Design review of a nanobody against the ribonuclease P protein

The target is the protein component of ribonuclease P from Pseudomonadota, part of the enzyme that trims the 5′ leader from precursor tRNA.

Target sequence: MPLATLKTRAEFLRVRGGSRSSSAGFTLECKPRPVSASTSAGRDGDVESSTAGRSAGPPRFGFTVTKKLGGAVRRNRIRRRLKAVVLVLAETHARRGYDYVLIARPAAFDQPFAALKNDLADAFHRVHHPRRAKRPPP

The site spans a strand around Arg20 to Ser23, a helical face carrying Ala114, Ala115, Asn118, Asp119, Asp122, His125 and Arg126, nearby loop residues such as Arg105 and Pro112, and the tail from Lys134 to Pro137. The binder is a nanobody of 118 residues, numbered sequentially along the chain rather than by an antibody scheme.

Starting binder: EVQLVESGGGLVQAGGSLRLSCAASGSTSDIKDRRWYRQAPGKQRELVASISSFGNIYYVDSVKGRFTISRDNAENTLYLQMNSLKPEDTAVYYCWDLADNYYDPEYWGQGTQVTVSS

Folding the sequences together gives this model.
Amino acid sequence: MPLATLKTRAEFLRVRGGSRSSSAGFTLECKPRPVSASTSAGRDGDVESSTAGRSAGPPRFGFTVTKKLGGAVRRNRIRRRLKAVVLVLAETHARRGYDYVLIARPAAFDQPFAALKNDLADAFHRVHHPRRAKRPPP
Amino acid sequence: EVQLVESGGGLVQAGGSLRLSCAASGSTSDIKDRRWYRQAPGKQRELVASISSFGNIYYVDSVKGRFTISRDNAENTLYLQMNSLKPEDTAVYYCWDLADNYYDPEYWGQGTQVTVSS
Repeated sequence: MPLATLKTRAEFLRVRGGSRSSSAGFTLECKPRPVSASTSAGRDGDVESSTAGRSAGPPRFGFTVTKKLGGAVRRNRIRRRLKAVVLVLAETHARRGYDYVLIARPAAFDQPFAALKNDLADAFHRVHHPRRAKRPPP
Repeated sequence: EVQLVESGGGLVQAGGSLRLSCAASGSTSDIKDRRWYRQAPGKQRELVASISSFGNIYYVDSVKGRFTISRDNAENTLYLQMNSLKPEDTAVYYCWDLADNYYDPEYWGQGTQVTVSS
């Protein structure tokens, strides 16, 4: 049941520049983890397609809740709420082999949980189904 | 830049109906999340209803069954149909949009007053 998490500043920074989608309570960013030669090319003997998913590893999540969002009690509530909504949706919406960062926004503190959940479901969809080639400006 | 203009507010007796509109103009192609908020005197602004680009809809419990959020993407207009209005619905109603780009800007309308008399 525990959520796999990003642990280091370098892991968080690597996700920067990936796919992103903002919502009132958070911004979701994601990036695939780098594929090493041993991860992709070294699966000799494995015939299970699910083995590729296991080699990529579970989705991992980072939570950025900056001090500008308030004091420690407020930030801890925001972090708990974002972790809770991720736990509800990760199995069905997150992809193996991906790292995700949720960057908290002020509405995370008291936005109704159902609204946070709808927002995160939409955000997962957006980061994994980017719009077809963006329409050029008219 | 996106500009939001609300309309349709006014004074109505309890039990009555109003339909709010929010016209969006400017670079609207990036808008992905649209909402109605309200703020009663002396209270914090609260989320009333939202609709995402995927059609997911949220209502605060106090308005479920009475209010309906909808949109017309061709006209870039967001609506809130408010039926069975109650005095506690009295507030300034605000339209809110969130763009999906690198800057993720939020846009607010100026607000439209809804007053429900008993």

At the outset, the binder's CDR1 and CDR2 face mainly the helix, while CDR3 lies against the strand. Every structure and binding outcome here is a computed prediction, and none is measured. Each design edits the baseline, meaning the best binder so far, and is compared with it.

The first design changes Ser53 to Asp in CDR2, and the variant is predicted to bind better. The serine hydrogen bonds to the target's Arg126, whereas aspartate forms a salt bridge with it. Adding charge attraction to an existing polar contact is the likely benefit. Asp53 enters the baseline.

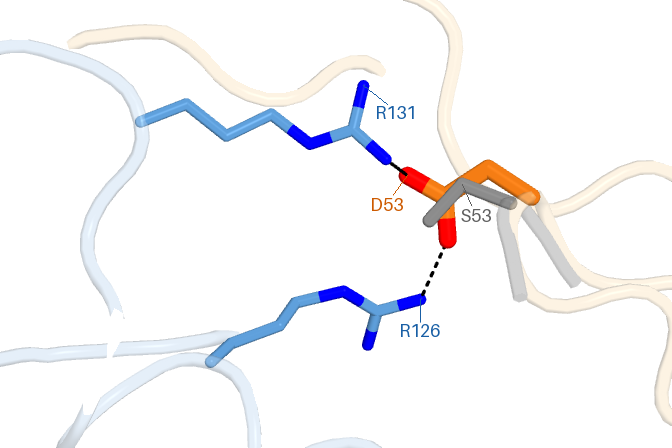
Ser53 to Asp near the target's Arg126 and Arg131, with the old side chain gray, the new one orange and target residues blue. Only one of the repeated predictions is pictured each time, with dashes for its possible hydrogen bonds; only those that persist from model to model count as bonds in the text.

For Lys32 to Trp in CDR1, the predicted verdict is greatly reduced binding. Lysine hydrogen bonds to the backbone of the target's Ser22 and packs on Arg126, despite the nearby positive charges of Arg126 and Lys134. Tryptophan removes that repulsion but keeps only the Arg126 packing. Its rigid double ring may be too bulky for the space between strand and helix. Lys32 stays.

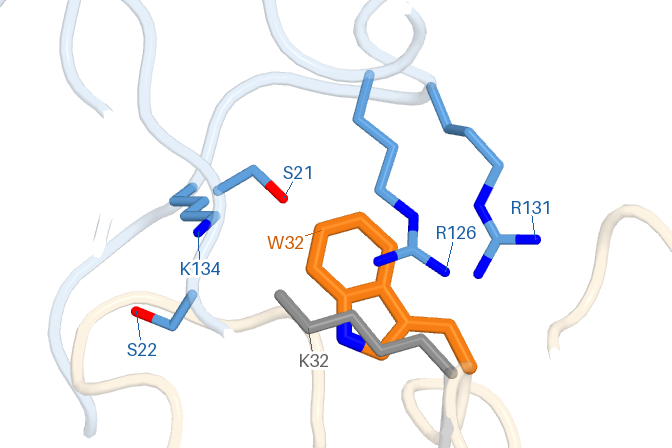
Lys32 to Trp among the target's Ser22, Arg126 and Lys134.

Combining Phe54 to His in CDR2 with Leu98 to Tyr in CDR3 is a large loss for predicted binding. In the baseline, Phe54 rests against the target's Asp122, His125 and Arg126, and Leu98 against Ser22 and Ser23. The variant cannot be placed reliably on the target, so its contacts are unknown. Either the more polar ring at 54 or the larger side chain at 98 could be responsible, and both are dropped.

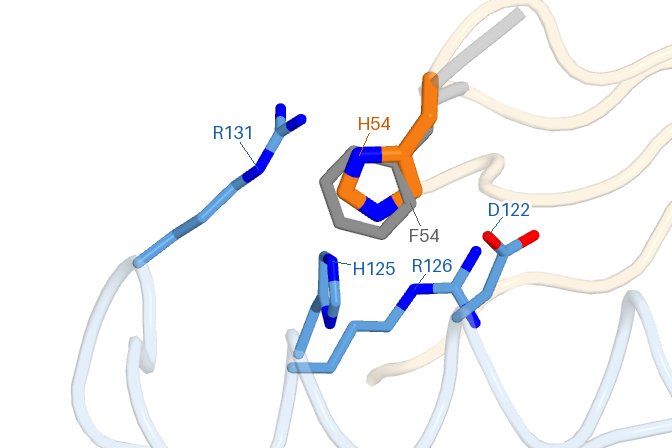
Phe54 to His, overlaid on the baseline's pose, beside the target's Asp122, His125 and Arg126.

If Phe54 to Leu is introduced alone, binding is expected to improve. Leucine keeps the packing on the target's Asp122 and His125 and gives up that on Arg126. The binder's Asn56 now also packs on Asp122, and its Lys32 is no longer close to the target's Lys134. A smaller hydrophobic side chain may let CDR2 settle more comfortably on the helix. Leu54 is carried forward.

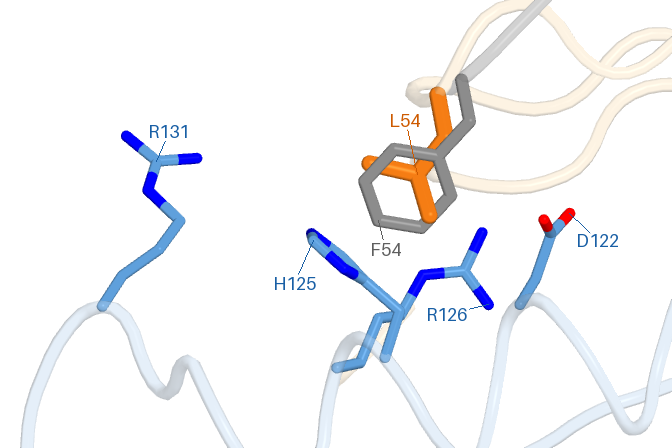
Phe54 to Leu against the target's Asp122, His125 and Arg126.

In the modelled complex, the Lys32 to Leu variant binds more favorably than the baseline. Leucine loses the hydrogen bond to the target's Ser22 but still packs on Ser22 and Arg126, and its backbone hydrogen bonds to Arg126. The binder's Tyr103 also gains contact with the target's Pro137. Leucine plausibly keeps what lysine's hydrocarbon stem offers, without its positive charge or tryptophan's bulk. Leu32 joins the baseline.

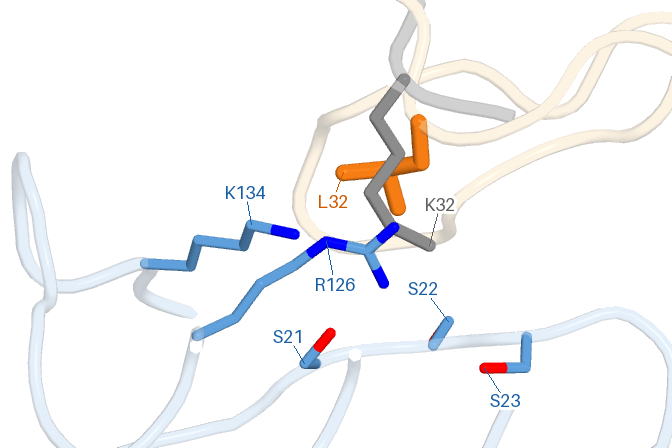
Lys32 to Leu near the target's Ser22 and Arg126.

If Asp33 to Ser in CDR1 and Tyr58 to Arg in CDR2 are made together, predicted binding is far poorer. Asp33 sits near the target's like-charged Asp119, and Tyr58 covers Pro112, Ala114 and Ala115. No dependable pose emerges for the variant. Arginine seems a poor match for that nonpolar patch, but the pairing leaves each edit's share unknown. Neither is kept.

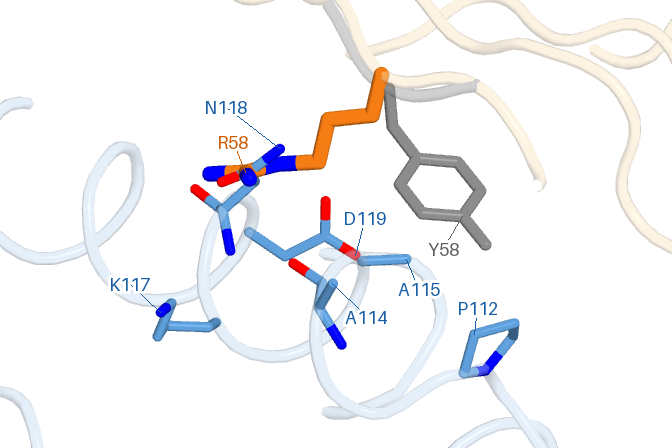
Tyr58 to Arg, overlaid on the baseline's pose, by the target's Pro112, Ala114 and Ala115.

The Asp100 to Tyr variant, edited in CDR3, is predicted to bind about the same. Aspartate forms a salt bridge with the target's Lys134. Tyrosine instead lies against Arg131 and Lys134 and hydrogen bonds to the backbone of Arg132. The two ways of meeting the basic tail appear roughly equivalent, and Asp100 stays.

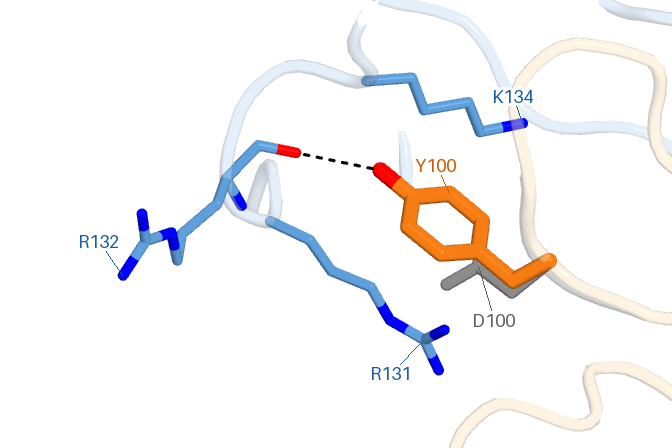
Asp100 to Tyr beside the target's Arg131, Arg132 and Lys134.

The computed verdict on Asp53 to Glu is much weaker binding. Glutamate keeps the salt bridge to the target's Arg126 and adds another to Arg131. Across the interface, however, the binder's Asp104 loses its salt bridge to Arg20 and hydrogen bond to Ser22, and its Tyr102 trades Arg135 for Arg20. The longer side chain may shift how the whole binder sits, so an added salt bridge need not be a net gain. Asp53 remains.

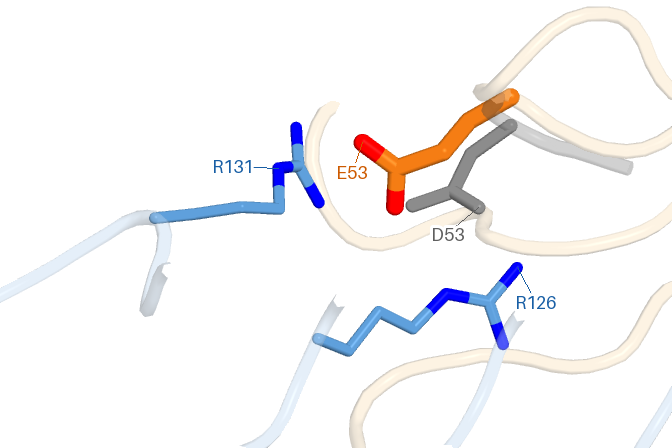
Asp53 to Glu with the target's Arg126 and Arg131.

Tyr103 to Arg in CDR3 makes little difference to predicted binding. Packing on the target's Pro137 gives way to a hydrogen bond with the backbone of Pro138. The binder's Tyr102 gains packing on Arg20, while its Asp104 lets go of Arg20 and Ser22. That suggests the loss of those Asp104 contacts is not enough to explain the Glu53 result. The baseline keeps Tyr103.

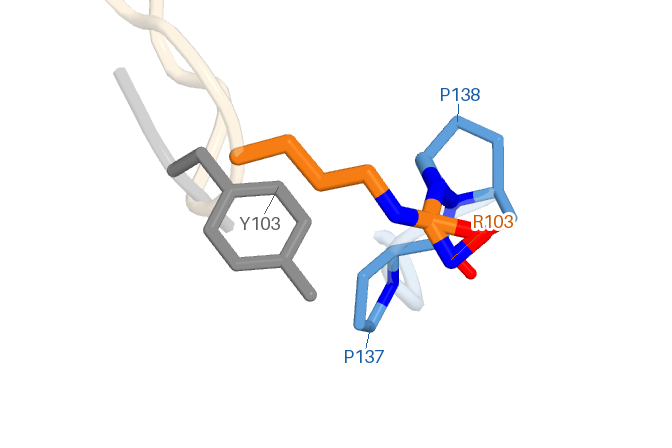
Tyr103 to Arg near the target's Pro137 and Pro138.

If Leu54 to Phe and Tyr102 to Leu in CDR3 are introduced together, binding is expected to weaken sharply. Phenylalanine regains its contact with the target's Arg126. Tyr102 lies along the target's tail from Lys134 to Pro137, with a backbone hydrogen bond to Arg20, whereas leucine only packs on Arg20. The binder's Asp104 again loses its strand contacts. Phenylalanine has already fared worse than leucine at 54, and losing the tail packing may add to the cost, though Leu102 is not tested alone. Both edits are discarded.

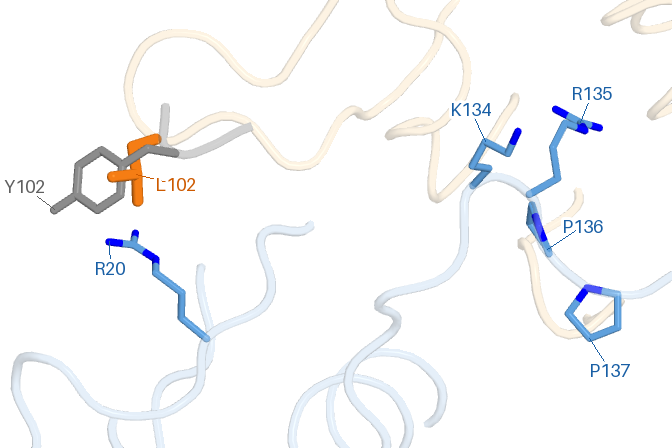
Tyr102 to Leu with the target's Arg20 and the tail from Lys134 to Pro137.

In the model, the Leu98 to Ile variant binds about as favorably as the baseline. Both isomers pack on the target's Ser22 and Ser23, although the variant lacks the backbone hydrogen bond from the binder's Leu32 to Arg126. This spot seems to accept either branching pattern at this size. Leu98 is retained.

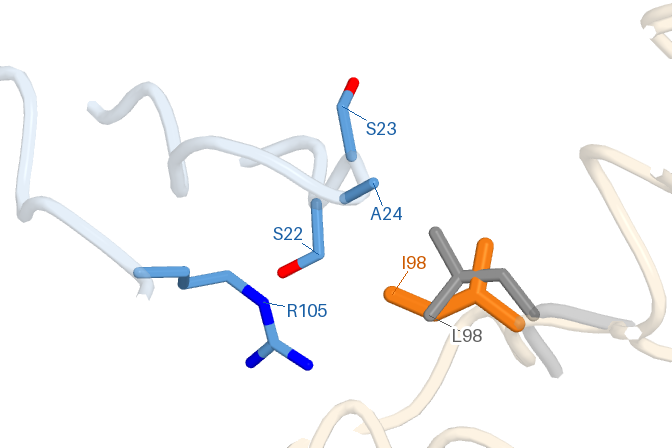
Leu98 to Ile against the target's Ser22 and Ser23.

If Tyr58 to Val is made, binding is likely to be poorer. Valine still touches the target's Ala114 and Ala115 and picks up Asn118, but it does not reach Pro112. Aromatic rings stack well on proline, and a short side chain probably covers this patch less fully. Tyr58 stays.

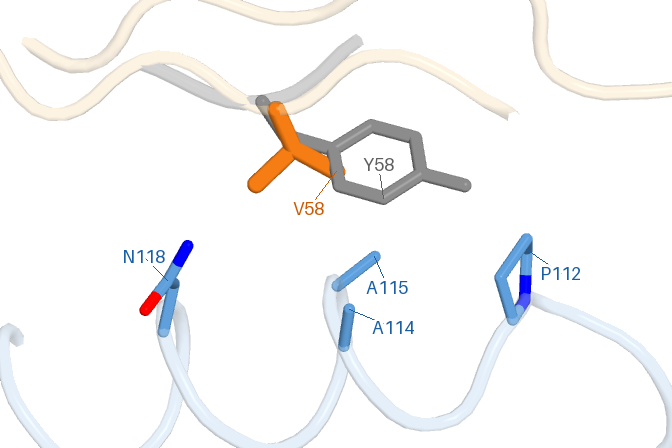
Tyr58 to Val by the target's Pro112, Ala114, Ala115 and Asn118.

With Asp100 to Arg, the binder is predicted to bind about as well as before. The salt bridge to the target's Lys134 disappears, and arginine finds no lasting partner. The binder's Tyr102 and Tyr103 also lose some packing on the tail. Tolerance of a charge reversal suggests that this salt bridge contributes little. The baseline is unchanged.

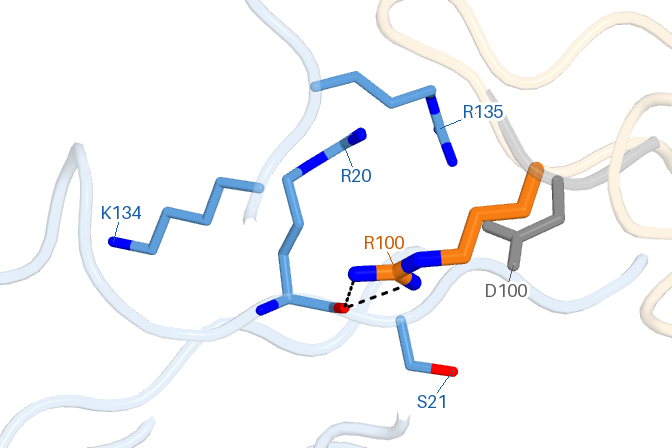
Asp100 to Arg near the target's Arg20, Ser21, Lys134 and Arg135.

For Asn56 to His in CDR2, the predicted verdict is essentially unchanged binding. Like asparagine, histidine packs on the target's Asn118 and Asp122 and hydrogen bonds to Asp122. It appears to do the same job, and Asn56 is kept.

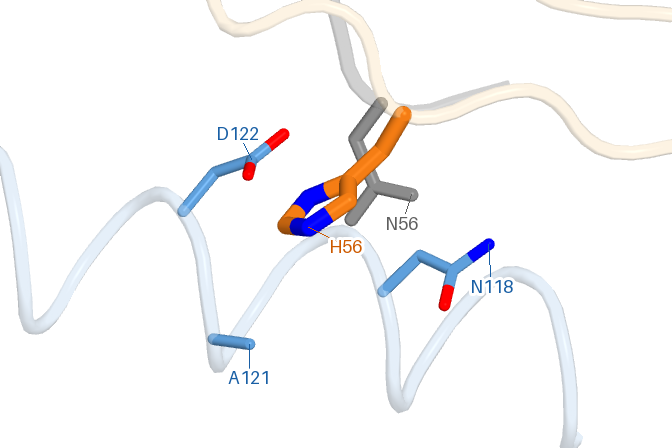
Asn56 to His beside the target's Asn118 and Asp122.

Leu32 to Ile together with Asn56 to Thr is a gain for predicted binding. Isoleucine keeps the packing on the target's Arg126 but loses the Ser22 contact and the backbone hydrogen bond. Threonine still packs on Asn118 and hydrogen bonds to Asp122, though it no longer packs on the latter. Elsewhere, the binder's Asp100 gains a hydrogen bond to Ser22, and its Tyr102 leaves Arg135. These contacts do not clearly explain the gain, and neither edit can be credited alone. Both enter the baseline.

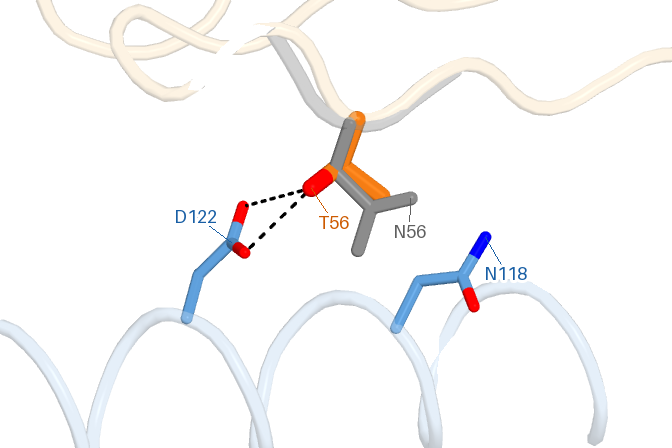
Asn56 to Thr beside the target's Asn118 and Asp122.

If Asp104 to Thr is introduced in CDR3, binding is expected to stay about the same. Aspartate forms a salt bridge with the target's Arg20 and hydrogen bonds to Ser22 and Thr27. Threonine hydrogen bonds to Arg20 and Ser22, loses Thr27 and adds packing on Arg105. A neutral polar group seems sufficient here, but with no advantage, Asp104 stays.

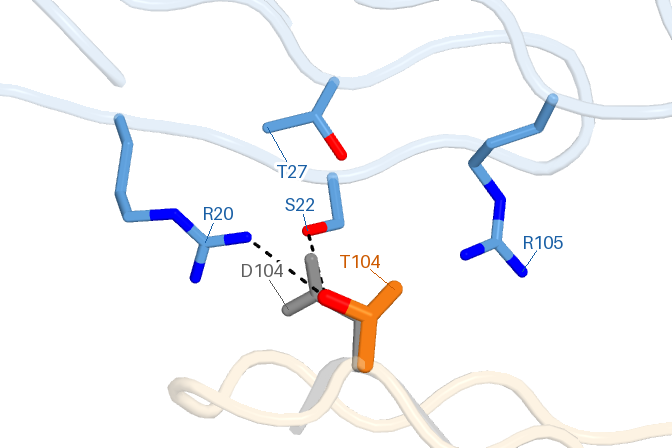
Asp104 to Thr among the target's Arg20, Ser22, Thr27 and Arg105.

In the modelled complex, the variant with Leu98 to Val and Asp100 to Asn binds less favorably than the baseline. Valine touches the target's Ser22 but no longer Ser23. Asp100 hydrogen bonds to both the side chain and backbone of Ser22, whereas asparagine bonds to the backbones of Arg20 and Ser22 and packs on Ser21. Position 100 tolerates larger changes in earlier baselines, so the shorter valine is the likelier cause, though it is not isolated. Neither edit is adopted.

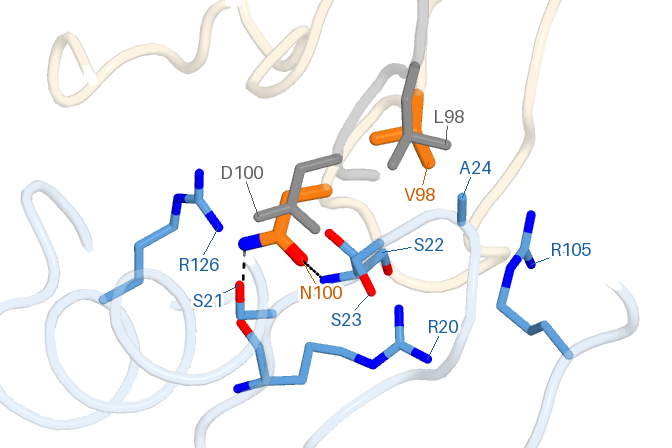
Leu98 to Val and Asp100 to Asn along the target's strand from Arg20 to Ser23.

The best design overall carries Lys32 to Ile, Ser53 to Asp, Phe54 to Leu and Asn56 to Thr. It is predicted to bind far better than the starting nanobody, with a confidently modelled interface.

Final binder: EVQLVESGGGLVQAGGSLRLSCAASGSTSDIIDRRWYRQAPGKQRELVASISDLGTIYYVDSVKGRFTISRDNAENTLYLQMNSLKPEDTAVYYCWDLADNYYDPEYWGQGTQVTVSS

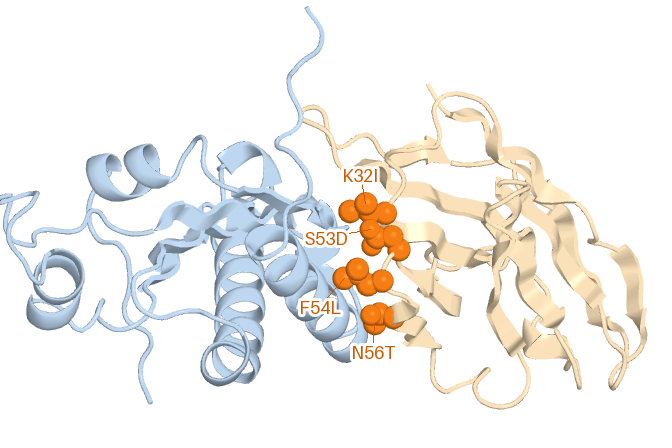
The final complex, with the target pale blue, the binder pale orange and side chains that differ from the start as orange spheres.

The predictions favor close-fitting side chains against the target's helix, where all the retained edits make contact. Around the target's Arg126, they favor aspartate at binder position 53 and a medium aliphatic residue at 32, while glutamate at 53 and tryptophan at 32 are costly. Leucine is preferred to phenylalanine at 54, over the target's Asp122 and His125. Position 56 suits a hydrogen bond donor for Asp122, and Tyr58 is worth keeping over Pro112 and the neighboring alanines. The salt bridges from the binder's Arg35 to Asp119 and from its Glu106 to Arg105 appear in both the starting and final designs, but are untested.

In CDR3, the predictions favor leucine or isoleucine at 98 against the target's Ser22 and Ser23. Smaller or larger residues there, and leucine in place of Tyr102, call for caution, although that evidence comes only from paired edits. Positions 100, 103 and 104 accept changes of charge with little predicted effect. Overall, the modelled target rewards fit at positions 32, 53, 54 and 58 more than added bulk or extra salt bridges.